Editing an antibody Fv against acylphosphatase

The target is acylphosphatase: MNKRIEAIIHGRVQGVAFRYYTDKQARLLGLCGWVANRPDGTVRVVAEGPEPNLRKFAEWLHQGPPAARVDFVDLNWLDATGEFRDFTIRG

The starting Fv, numbered sequentially along its heavy (H:) and light (L:) chains, with target residues left unprefixed: VH: QVQLVQSGAEVKKPGASVKVSCKAFGYTFTDYVMHWVRQAPGQGLEWVGWIFPKAGFTKYAQKFQGRVTMTRDTSISTAYMELSRLRSDDTAVYYCARDIEDLTRIAFAVWGQGTMVTVSS VL: DIQMTQSPSSVSASVGDRVTIACRASQDISDFLNWYQQRPGKAPQLLIYAADTLQSGVPSRFSGSGSGTDFTLTINSLQPEDFATYYCQQSYNTPFTFGGGTKLEIK

Here is the predicted structure of the unmutated complex.
């Protein structure tokens, strides 16, 4: 059953290729959605797909790319909307 | 020993504000989200919001948005919850609670003793 | 908001009995379900998280099961200290809502 997560990643997470690696992880896991930097220094991620793959993706978000320091992930689960056909990097 | 110690009981009039404190012991205060939960007399539990002490980010339940402010002072490992424009139905025991050590999960593993806030007309 | 419904609202039982408490979510919450115990006049205490994982220090007579919308807390061989109110809570999405509670009373 397809699910959705919405996450805000806190820490030293901008300027460390976080969006690039997030896009790579989402594509490897067959997920759709997007990732963006926020003006407050956080990274926001929206992803949809099979729950098992989203769980692996969420685990990776708590780690982040090698140069990142992830302090906290504000993550919420929702029903999938089906609105996405691809994964994209936004702002 | 991990422990949360809250400030004492408060009696307030409608329209006033209250600020409850929660001092953390026995762990790195800035590493864990602190939640606030309330319980009206004889009733169940209601989540109010959380604060992440390291950076001060907060999230509040919609019904409290605009009336609650959560803050912290990392130098004394203390979290605060301030509720304004008090009404009689804000009468409750207010708890602070820390998340479990598994950061991929949300569960309230450590609770303060509670602070009774009574709002009487 | 996700509504959490507990049943029964109260149950009478004797020391040594086996009790089950049900919790139903208004939508699929996977295994993001916690159980708390609250003794009279005390703060709640975490018993179980992730639907079936016992918190450290919790006796093995407590167990949890379920996934999706239907969850169960089971207490085997009730002890005097188990007479309390039990709450389920979803941790799937904010606001993190609780069930209405189940009061376990001595028969």
């Amino acid at each position: 059953m397809n699910k959705r997560i919405e996450a805000i990643i806190h820490g030293r997470v901008q300027g460390v290729a976080f969006r690039y690696y997030t896009d790579k992880q989402a594509r490897l896991l067959g997920l759709c959605g997007w990732v963006a930097n926020r003006p407050d220094g956080t990274v926001r991620v929206v992803a949809e797909g099979p729950e098992p793959n989203l769980r692996k993706f969420a685990e990776w978000l708590h780690q982040g790319p090698p140069a990142a320091r992830v302090d906290f992930v504000d993550l919420n689960w929702l029903d999938a909307t089906g609105e996405f056909r691809d994964f994209t990097i936004r702002g | 020993q991990v422990q949360l110690v809250q400030s004492g009981a408060e009696v307030k009039k409608p329209g006033a504000s209250v600020k409850v404190s929660c001092k953390a012991f026995g762990y790195t205060f800035t590493d864990y989200v602190m939640h606030w939960v309330r319980q009206a007399p004889g009733q169940g539990l209601e989540w109010v919001g959380w604060i992440f002490p390291k950076a001060g980010f907060t999230k509040y339940a919609q019904k409290f948005q605009g009336r609650v402010t959560m803050t912290r002072d990392t130098s004394i490992s203390t979290a605060y919850m301030e509720l304004s424009r008090l009404r009689s139905d804000d009468t409750a025991v207010y708890y602070c609670a820390r998340d479990i050590e598994d950061l991929t999960r949300i569960a309230f593993a450590v609770w303060g003793q509670g602070t009774m806030v009574t709002v009487s007309s | 908001d996700i509504q959490m419904t507990q049943s029964p609202s109260s149950v009478s039982a004797s020391v040594g009995d086996r009790v089950t408490i049900a919790c139903r979510a208004s939508q699929d919450i996977s295994d993001f379900l916690n159980w708390y115990q609250q003794r009279p006049g005390k703060a709640p205490q975490l018993l179980i998280y992730a639907a079936d994982t016992l918190q450290s220090g919790v006796p093995s007579r407590f167990s949890g099961s379920g996934s999706g919308t239907d969850f169960t807390l089971t207490i085997n061989s009730l002890q005097p200290e188990d007479f309390a109110t039990y709450y389920c809570q979803q941790s799937y999405n904010t606001p993190f809502t609780f069930g209405g509670g189940t009061k376990l009373e001595i028969k």

Nothing here is measured; every structure and outcome is a computational prediction.

1. The first trial evaluates L:D28E/L:Y92I. This binder is predicted to bind more weakly than the starting design, our template until something improves on it. L:Asp28 forms a salt bridge with Lys3, whereas the longer glutamate loses it and sits near Glu51. L:Tyr92 packs against Trp77 and Leu78 and hydrogen-bonds to the backbone of both; isoleucine keeps only the Trp77 packing. New contacts from L:Asn93 to Trp77 apparently do not compensate.

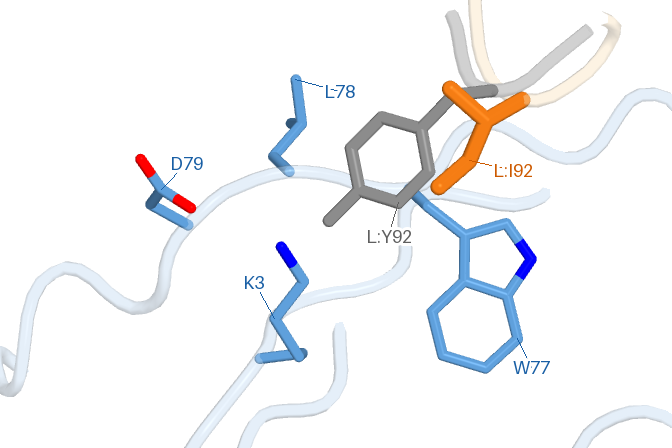
L:Y92I beside Trp77 and Leu78, with the old side chain gray, the new one orange and target residues blue. These views use one predicted model apiece and draw its polar contacts as dashes; the text counts only contacts that most of the models share.

2. For the H:F57K/L:D28S variant, the modelled interface binds worse. H:Phe57 lies against His10, Asp40 and Thr42. Lysine keeps the His10 contact and trades the rest for a salt bridge to Asp40. Serine at L:28 gives up the Lys3 salt bridge, and L:Tyr92 slips off Leu78. One ion pair thus replaces another while packing is lost, which may explain the decline.

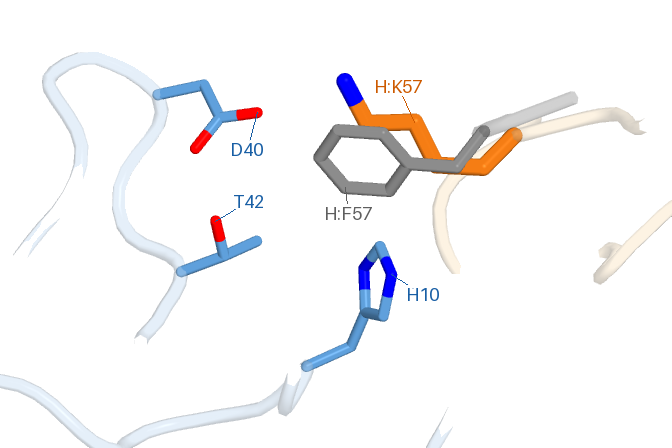
H:F57K with His10, Asp40 and Thr42.

3. L:S30E/L:F32I is predicted to be strongly unfavorable for binding. In the template, L:Ser30 hydrogen-bonds to Glu51 and Arg55, and L:Phe32 rests on Trp77. The variant cannot be placed reliably, so its contacts are unknown. A carboxylate beside Glu51 and the removal of a ring from Trp77 are both plausible causes.

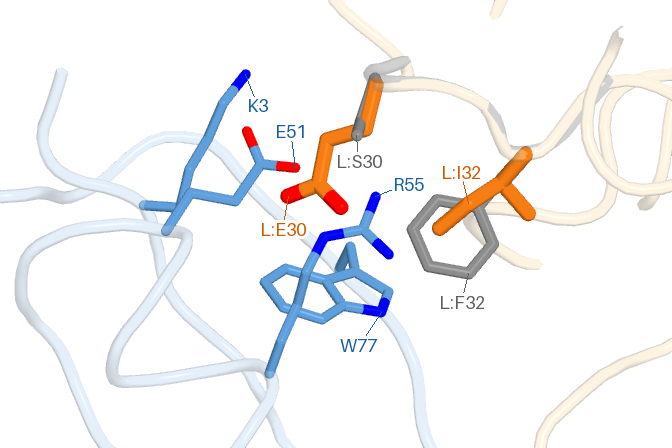
L:S30E/L:F32I superimposed on the template's pose, near Glu51, Arg55 and Trp77.

4. The binder is changed by H:F108M/L:F96Y. What follows is a predicted enhancement of binding, and both edits enter the template. Neither residue at H:108 makes a stable target contact, and L:96 only grazes Asn76 with either ring. Nearby, L:Asn93 gains a hydrogen bond to the Trp77 backbone, while L:Tyr92 loses its Leu78 packing. The contacts of the edited residues do not explain the gain.

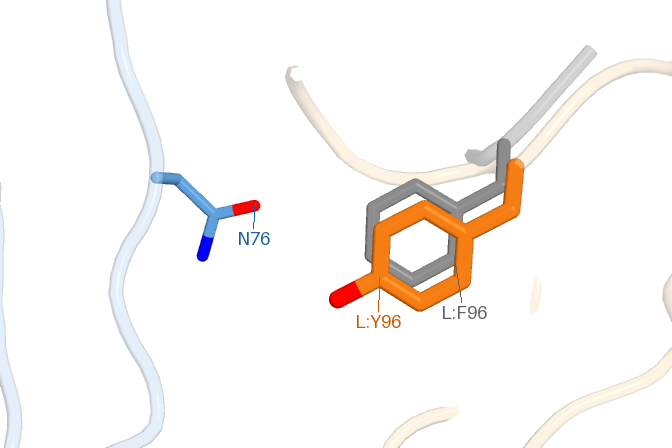
L:F96Y next to Asn76.

5. H:K54I/L:T94H is expected to be highly detrimental to binding relative to the template. H:Lys54, though close to Arg69, packs against Asp71 and pairs with its charge; isoleucine hardly reaches that aspartate. Histidine at L:94 keeps the backbone hydrogen bond to Asn76, packs there and adds hydrogen bonds to Asp74 and Asn76, while H:Ile106 gains contact with Phe72. Given those additions, the lost salt bridge is the likelier cause.

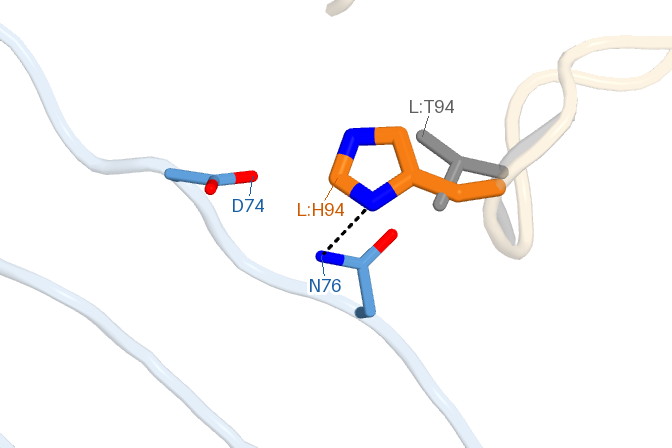
L:T94H with Asp74 and Asn76.

6. The H:R105Y/L:Y92I variant shows poorer predicted binding. Tyrosine at H:105 removes a positive charge from near Arg55 but finds no lasting contact of its own. Isoleucine at L:92 again packs against Trp77 without the backbone-to-backbone hydrogen bond, and L:Ser30 loses its bond to Glu51. Any relief of repulsion seems too small to cover these losses.

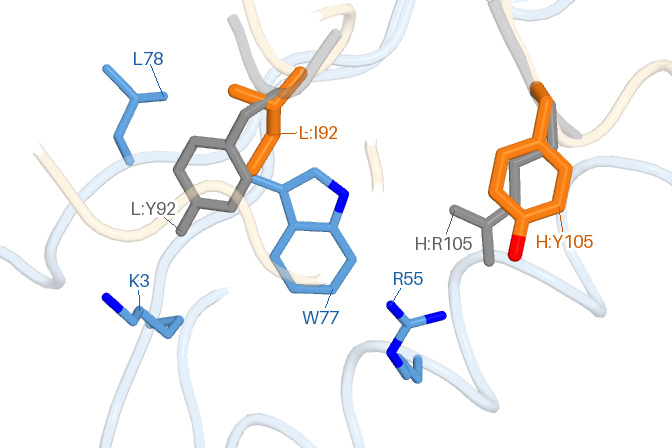
H:R105Y/L:Y92I with Arg55, Trp77 and Leu78.

7. This trial evaluates H:F52Y/H:L103E. The binder is predicted to bind far more weakly than the template. H:Phe52 covers both Asp71 and Phe72, but tyrosine retains only Phe72. Glutamate at H:103 preserves the backbone hydrogen bond to His62 and adds packing there. The contact changes are modest for so large a drop; a poorly accommodated hydroxyl or the new negative charge could be responsible.

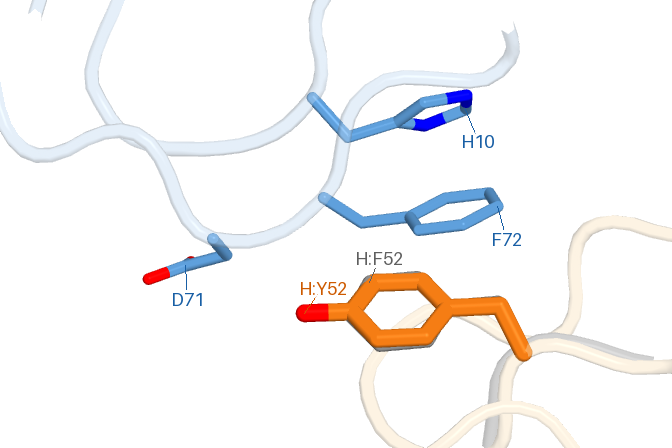
H:F52Y among His10, Asp71 and Phe72.

8. For the H:K54E/L:F32M variant, the computed interface binds much worse, and no dependable pose emerges. Glutamate puts an acid where H:Lys54 pairs with Asp71, presumably turning attraction into repulsion despite the nearby Arg69. Methionine also takes away the flat aromatic face that L:Phe32 offers Trp77, so either edit could contribute.

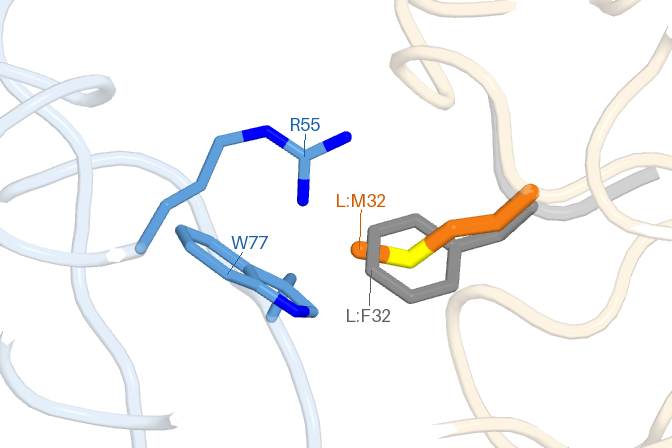
L:F32M with Arg55 and Trp77.

9. H:F57L/L:Y92R is modelled as strongly unfavorable for binding. Two rings go at once: H:Phe57 from the His10, Asp40 and Thr42 patch, and L:Tyr92 from Trp77. The variant's placement is too uncertain to read contacts from. Leucine offers less packing surface, and arginine may bring unwelcome positive charge toward Lys3.

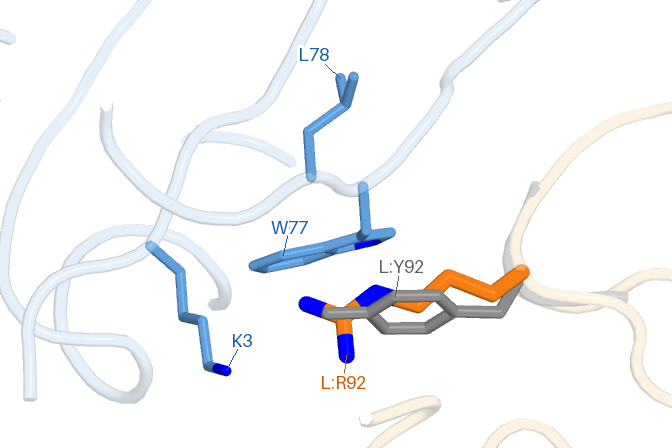
L:Y92R with Lys3, Trp77 and Leu78.

10. The binder is changed by H:L103K/L:T94R. Predicted binding is enhanced, and the template takes both edits. H:103 bonds to His62 through its backbone, which lysine does just as leucine does. L:Arg94 keeps the backbone bond to Asn76, adds packing on it and forms a salt bridge with Asp74, while H:Lys59 loses its own bridge to that residue. Engaging Asp74 and Asn76 together probably helps, although the edits are not tested separately.

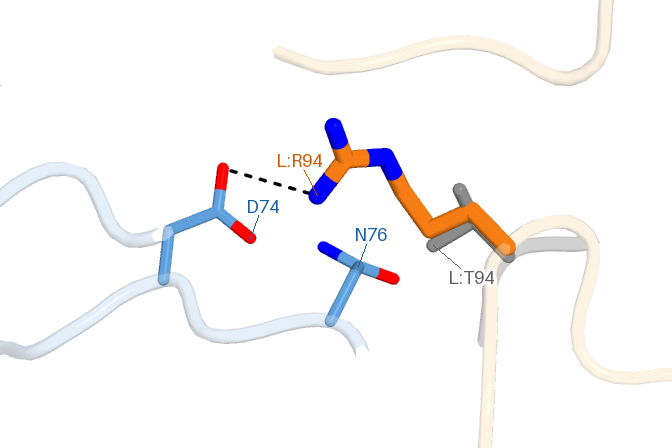
L:T94R alongside Asp74 and Asn76.

11. H:F52N/H:F57Y is expected to be detrimental to binding relative to the template. The smaller asparagine at H:52 holds Phe72 but loses Asp71. Tyrosine at H:57 keeps His10 and exchanges Asp40 and Thr42 for Phe72 and Asp74, hydrogen-bonding to the latter. Packing also lapses between H:Thr104 and His62, and between L:Arg94 and Asn76. Both replacements of H:Phe52 lose the Asp71 contact, which suggests that it matters.

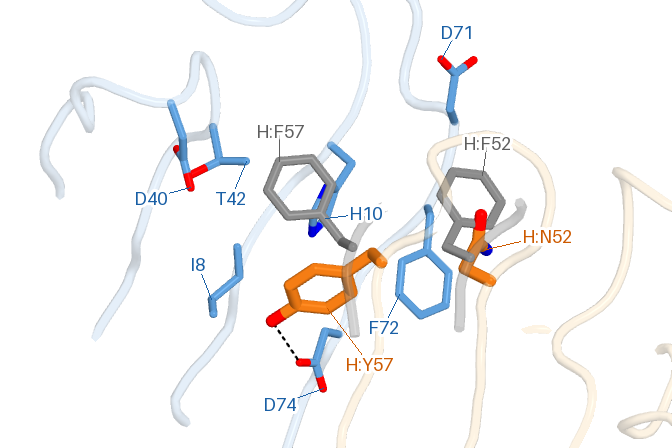
H:F52N/H:F57Y with His10, Asp71, Phe72 and Asp74.

12. The H:K54F/L:F32G variant shows much poorer computed binding. Phenylalanine at H:54 abandons Asp71 and merely brushes Arg69. Glycine leaves nothing to replace the L:Phe32 ring, which in this template lies against both Arg55 and Trp77. The bond from H:Lys103 to His62 and the bridge from L:Asp28 to Lys3 also go, suggesting a broader shift that new packing on His10 and Trp77 does not offset.

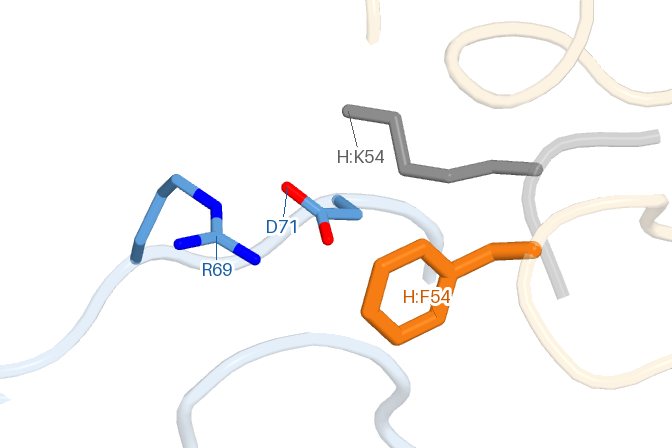
H:K54F near Arg69 and Asp71.

13. This trial evaluates L:S30Y/L:Y92V. The binder is predicted to bind more weakly than the template. Tyrosine at L:30 replaces serine's hydrogen bonds to Glu51 and Arg55 with packing against Lys3, Glu51 and Trp77. Valine at L:92 keeps both kinds of contact with Trp77. L:Asn93 gains packing on Trp77, while L:Arg94 loses it on Asn76. Bulk at L:30 seems a poor substitute for hydrogen bonds to charged partners, though the smaller L:92 may also cost something.

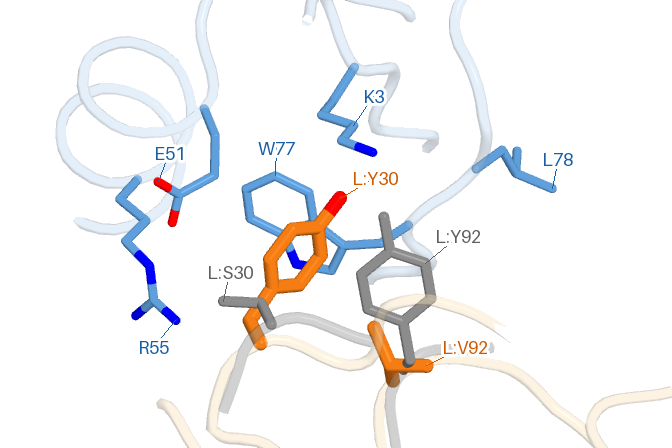
L:S30Y/L:Y92V with Lys3, Glu51, Arg55 and Trp77.

14. For the L:R94Q/L:Y96N variant, the modelled interface binds about the same, so the template stays. Glutamine keeps the Asn76 contacts and hydrogen-bonds to Asp74, and H:Lys59 recovers its salt bridge there. Asparagine at L:96 gives up only glancing contacts. Asp74 appears able to take its positive partner from either chain.

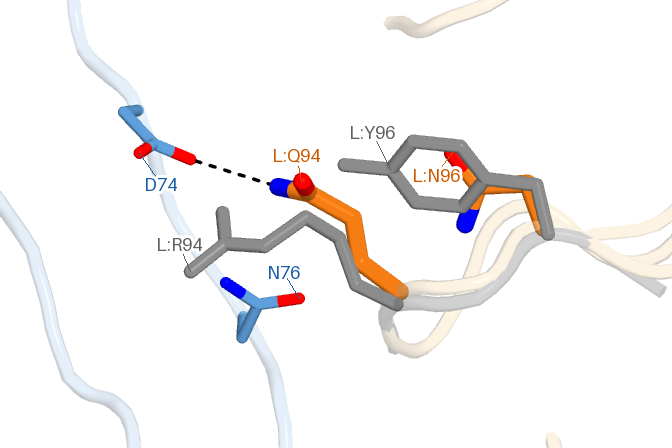
L:R94Q/L:Y96N with Asp74 and Asn76.

15. H:F57Y/H:K59R is predicted to be roughly neutral for binding and is not carried forward. H:Tyr57 again leaves Asp40 and Thr42 for Phe72 and Asp74. Arginine at H:59 forms a salt bridge with Asp74, which the lysine only skims, and L:Tyr92 gains a hydrogen bond to Lys3. With L:Arg94 already paired to Asp74, a second cation may add little.

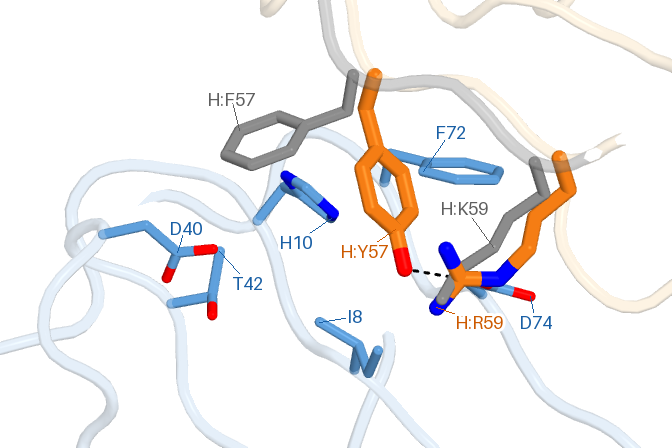
H:F57Y/H:K59R with Ile8, His10, Phe72 and Asp74.

16. The binder is changed by H:V33T/L:S30T. What follows is a large impairment of predicted binding. Threonine is close to valine in shape but more polar, and at H:33 it largely loses the packing against Phe72. At L:30 it retains a hydroxyl yet makes neither hydrogen bond to Glu51 or Arg55, perhaps because its methyl group restricts the geometry. H:Phe57 also loses Asp40. At least one of these sites seems intolerant of even a conservative change.

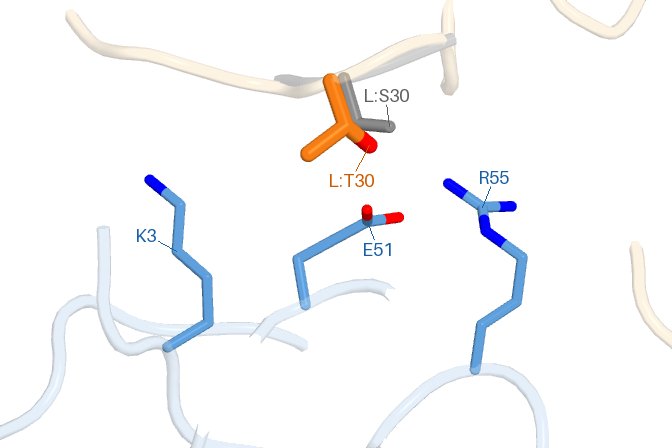
L:S30T near Lys3, Glu51 and Arg55.

17. H:R105S/L:Y92D is expected to be highly detrimental to binding, and the variant has no trustworthy placement. Serine removes the like charge near Arg55, while aspartate puts a short, strongly solvated side chain where L:Tyr92 meets Trp77. The latter looks the more damaging, but both trials that replace H:Arg105 also change L:92, so the effects cannot be separated.

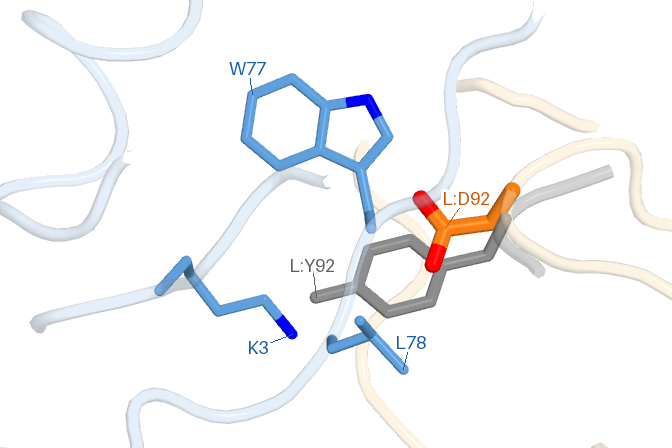
L:Y92D with Lys3, Trp77 and Leu78.

18. The H:F57Y/L:F32Y variant shows better predicted binding and becomes the template. H:Tyr57 leaves Asp40 and Thr42, packs against His10, Phe72 and Asp74, and hydrogen-bonds to Asp74. L:Tyr32 loses the Arg55 packing but stays on Trp77 and adds a hydrogen bond to it. H:Tyr57 makes the same contacts in trials 11 and 15 without a net gain, so L:Tyr32 or the combination may be responsible; neither edit is tested alone.

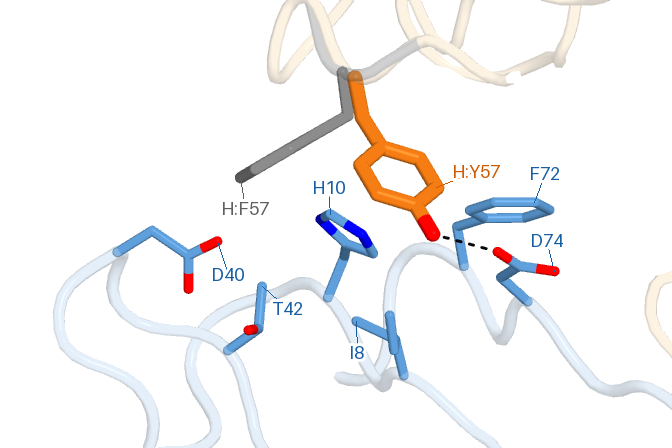
H:F57Y with His10, Asp40, Thr42, Phe72 and Asp74.

The best design is that of trial 18, which carries H:F57Y/H:L103K/H:F108M and L:F32Y/L:T94R/L:F96Y and is predicted to bind far better than the start: VH: QVQLVQSGAEVKKPGASVKVSCKAFGYTFTDYVMHWVRQAPGQGLEWVGWIFPKAGYTKYAQKFQGRVTMTRDTSISTAYMELSRLRSDDTAVYYCARDIEDKTRIAMAVWGQGTMVTVSS VL: DIQMTQSPSSVSASVGDRVTIACRASQDISDYLNWYQQRPGKAPQLLIYAADTLQSGVPSRFSGSGSGTDFTLTINSLQPEDFATYYCQQSYNRPYTFGGGTKLEIK

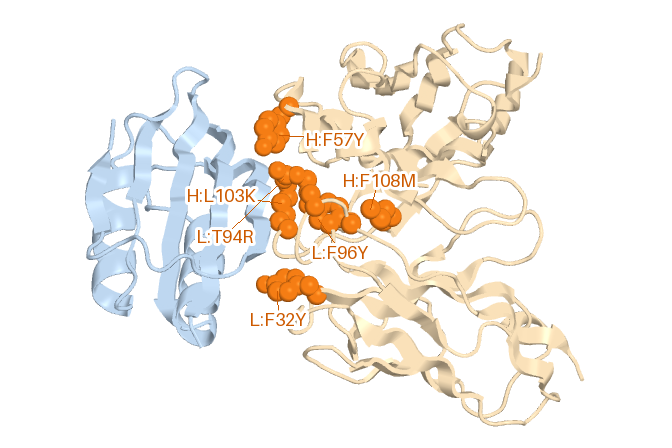
The whole final complex, with the target pale blue, the binder pale orange and side chains that differ from the start as orange spheres.

The predictions favor a binder that follows the target's strand residues from Asp71 to Trp77, with aromatic packing at both ends and polar partners between. At one end, H:Val33, H:Trp50 and H:Phe52 give Phe72 a hydrophobic surround, and H:Lys54 supplies a positive charge for Asp71. In the middle, Asp74 takes a hydrogen bond from H:Tyr57 and a salt bridge from L:Arg94, though glutamine at L:94 with H:Lys59 supplying the charge appears comparable. At the other end, Trp77 is best served by rings at L:32 and L:92, both tyrosines in the best design, together with hydrogen bonds to its backbone from L:92 and L:Asn93.

Around this core, the models favor a small serine at L:30 for Glu51 and Arg55, and retain L:Asp28 for Lys3 and L:Asp31 for Arg55. H:103 reaches His62 through its backbone and accommodates leucine or lysine. The predictions argue against removing the charge at H:54, making H:33 or H:52 more polar, enlarging L:30, or stripping the rings from L:32 and L:92. Since every trial pairs two edits, these preferences for single positions remain inferences.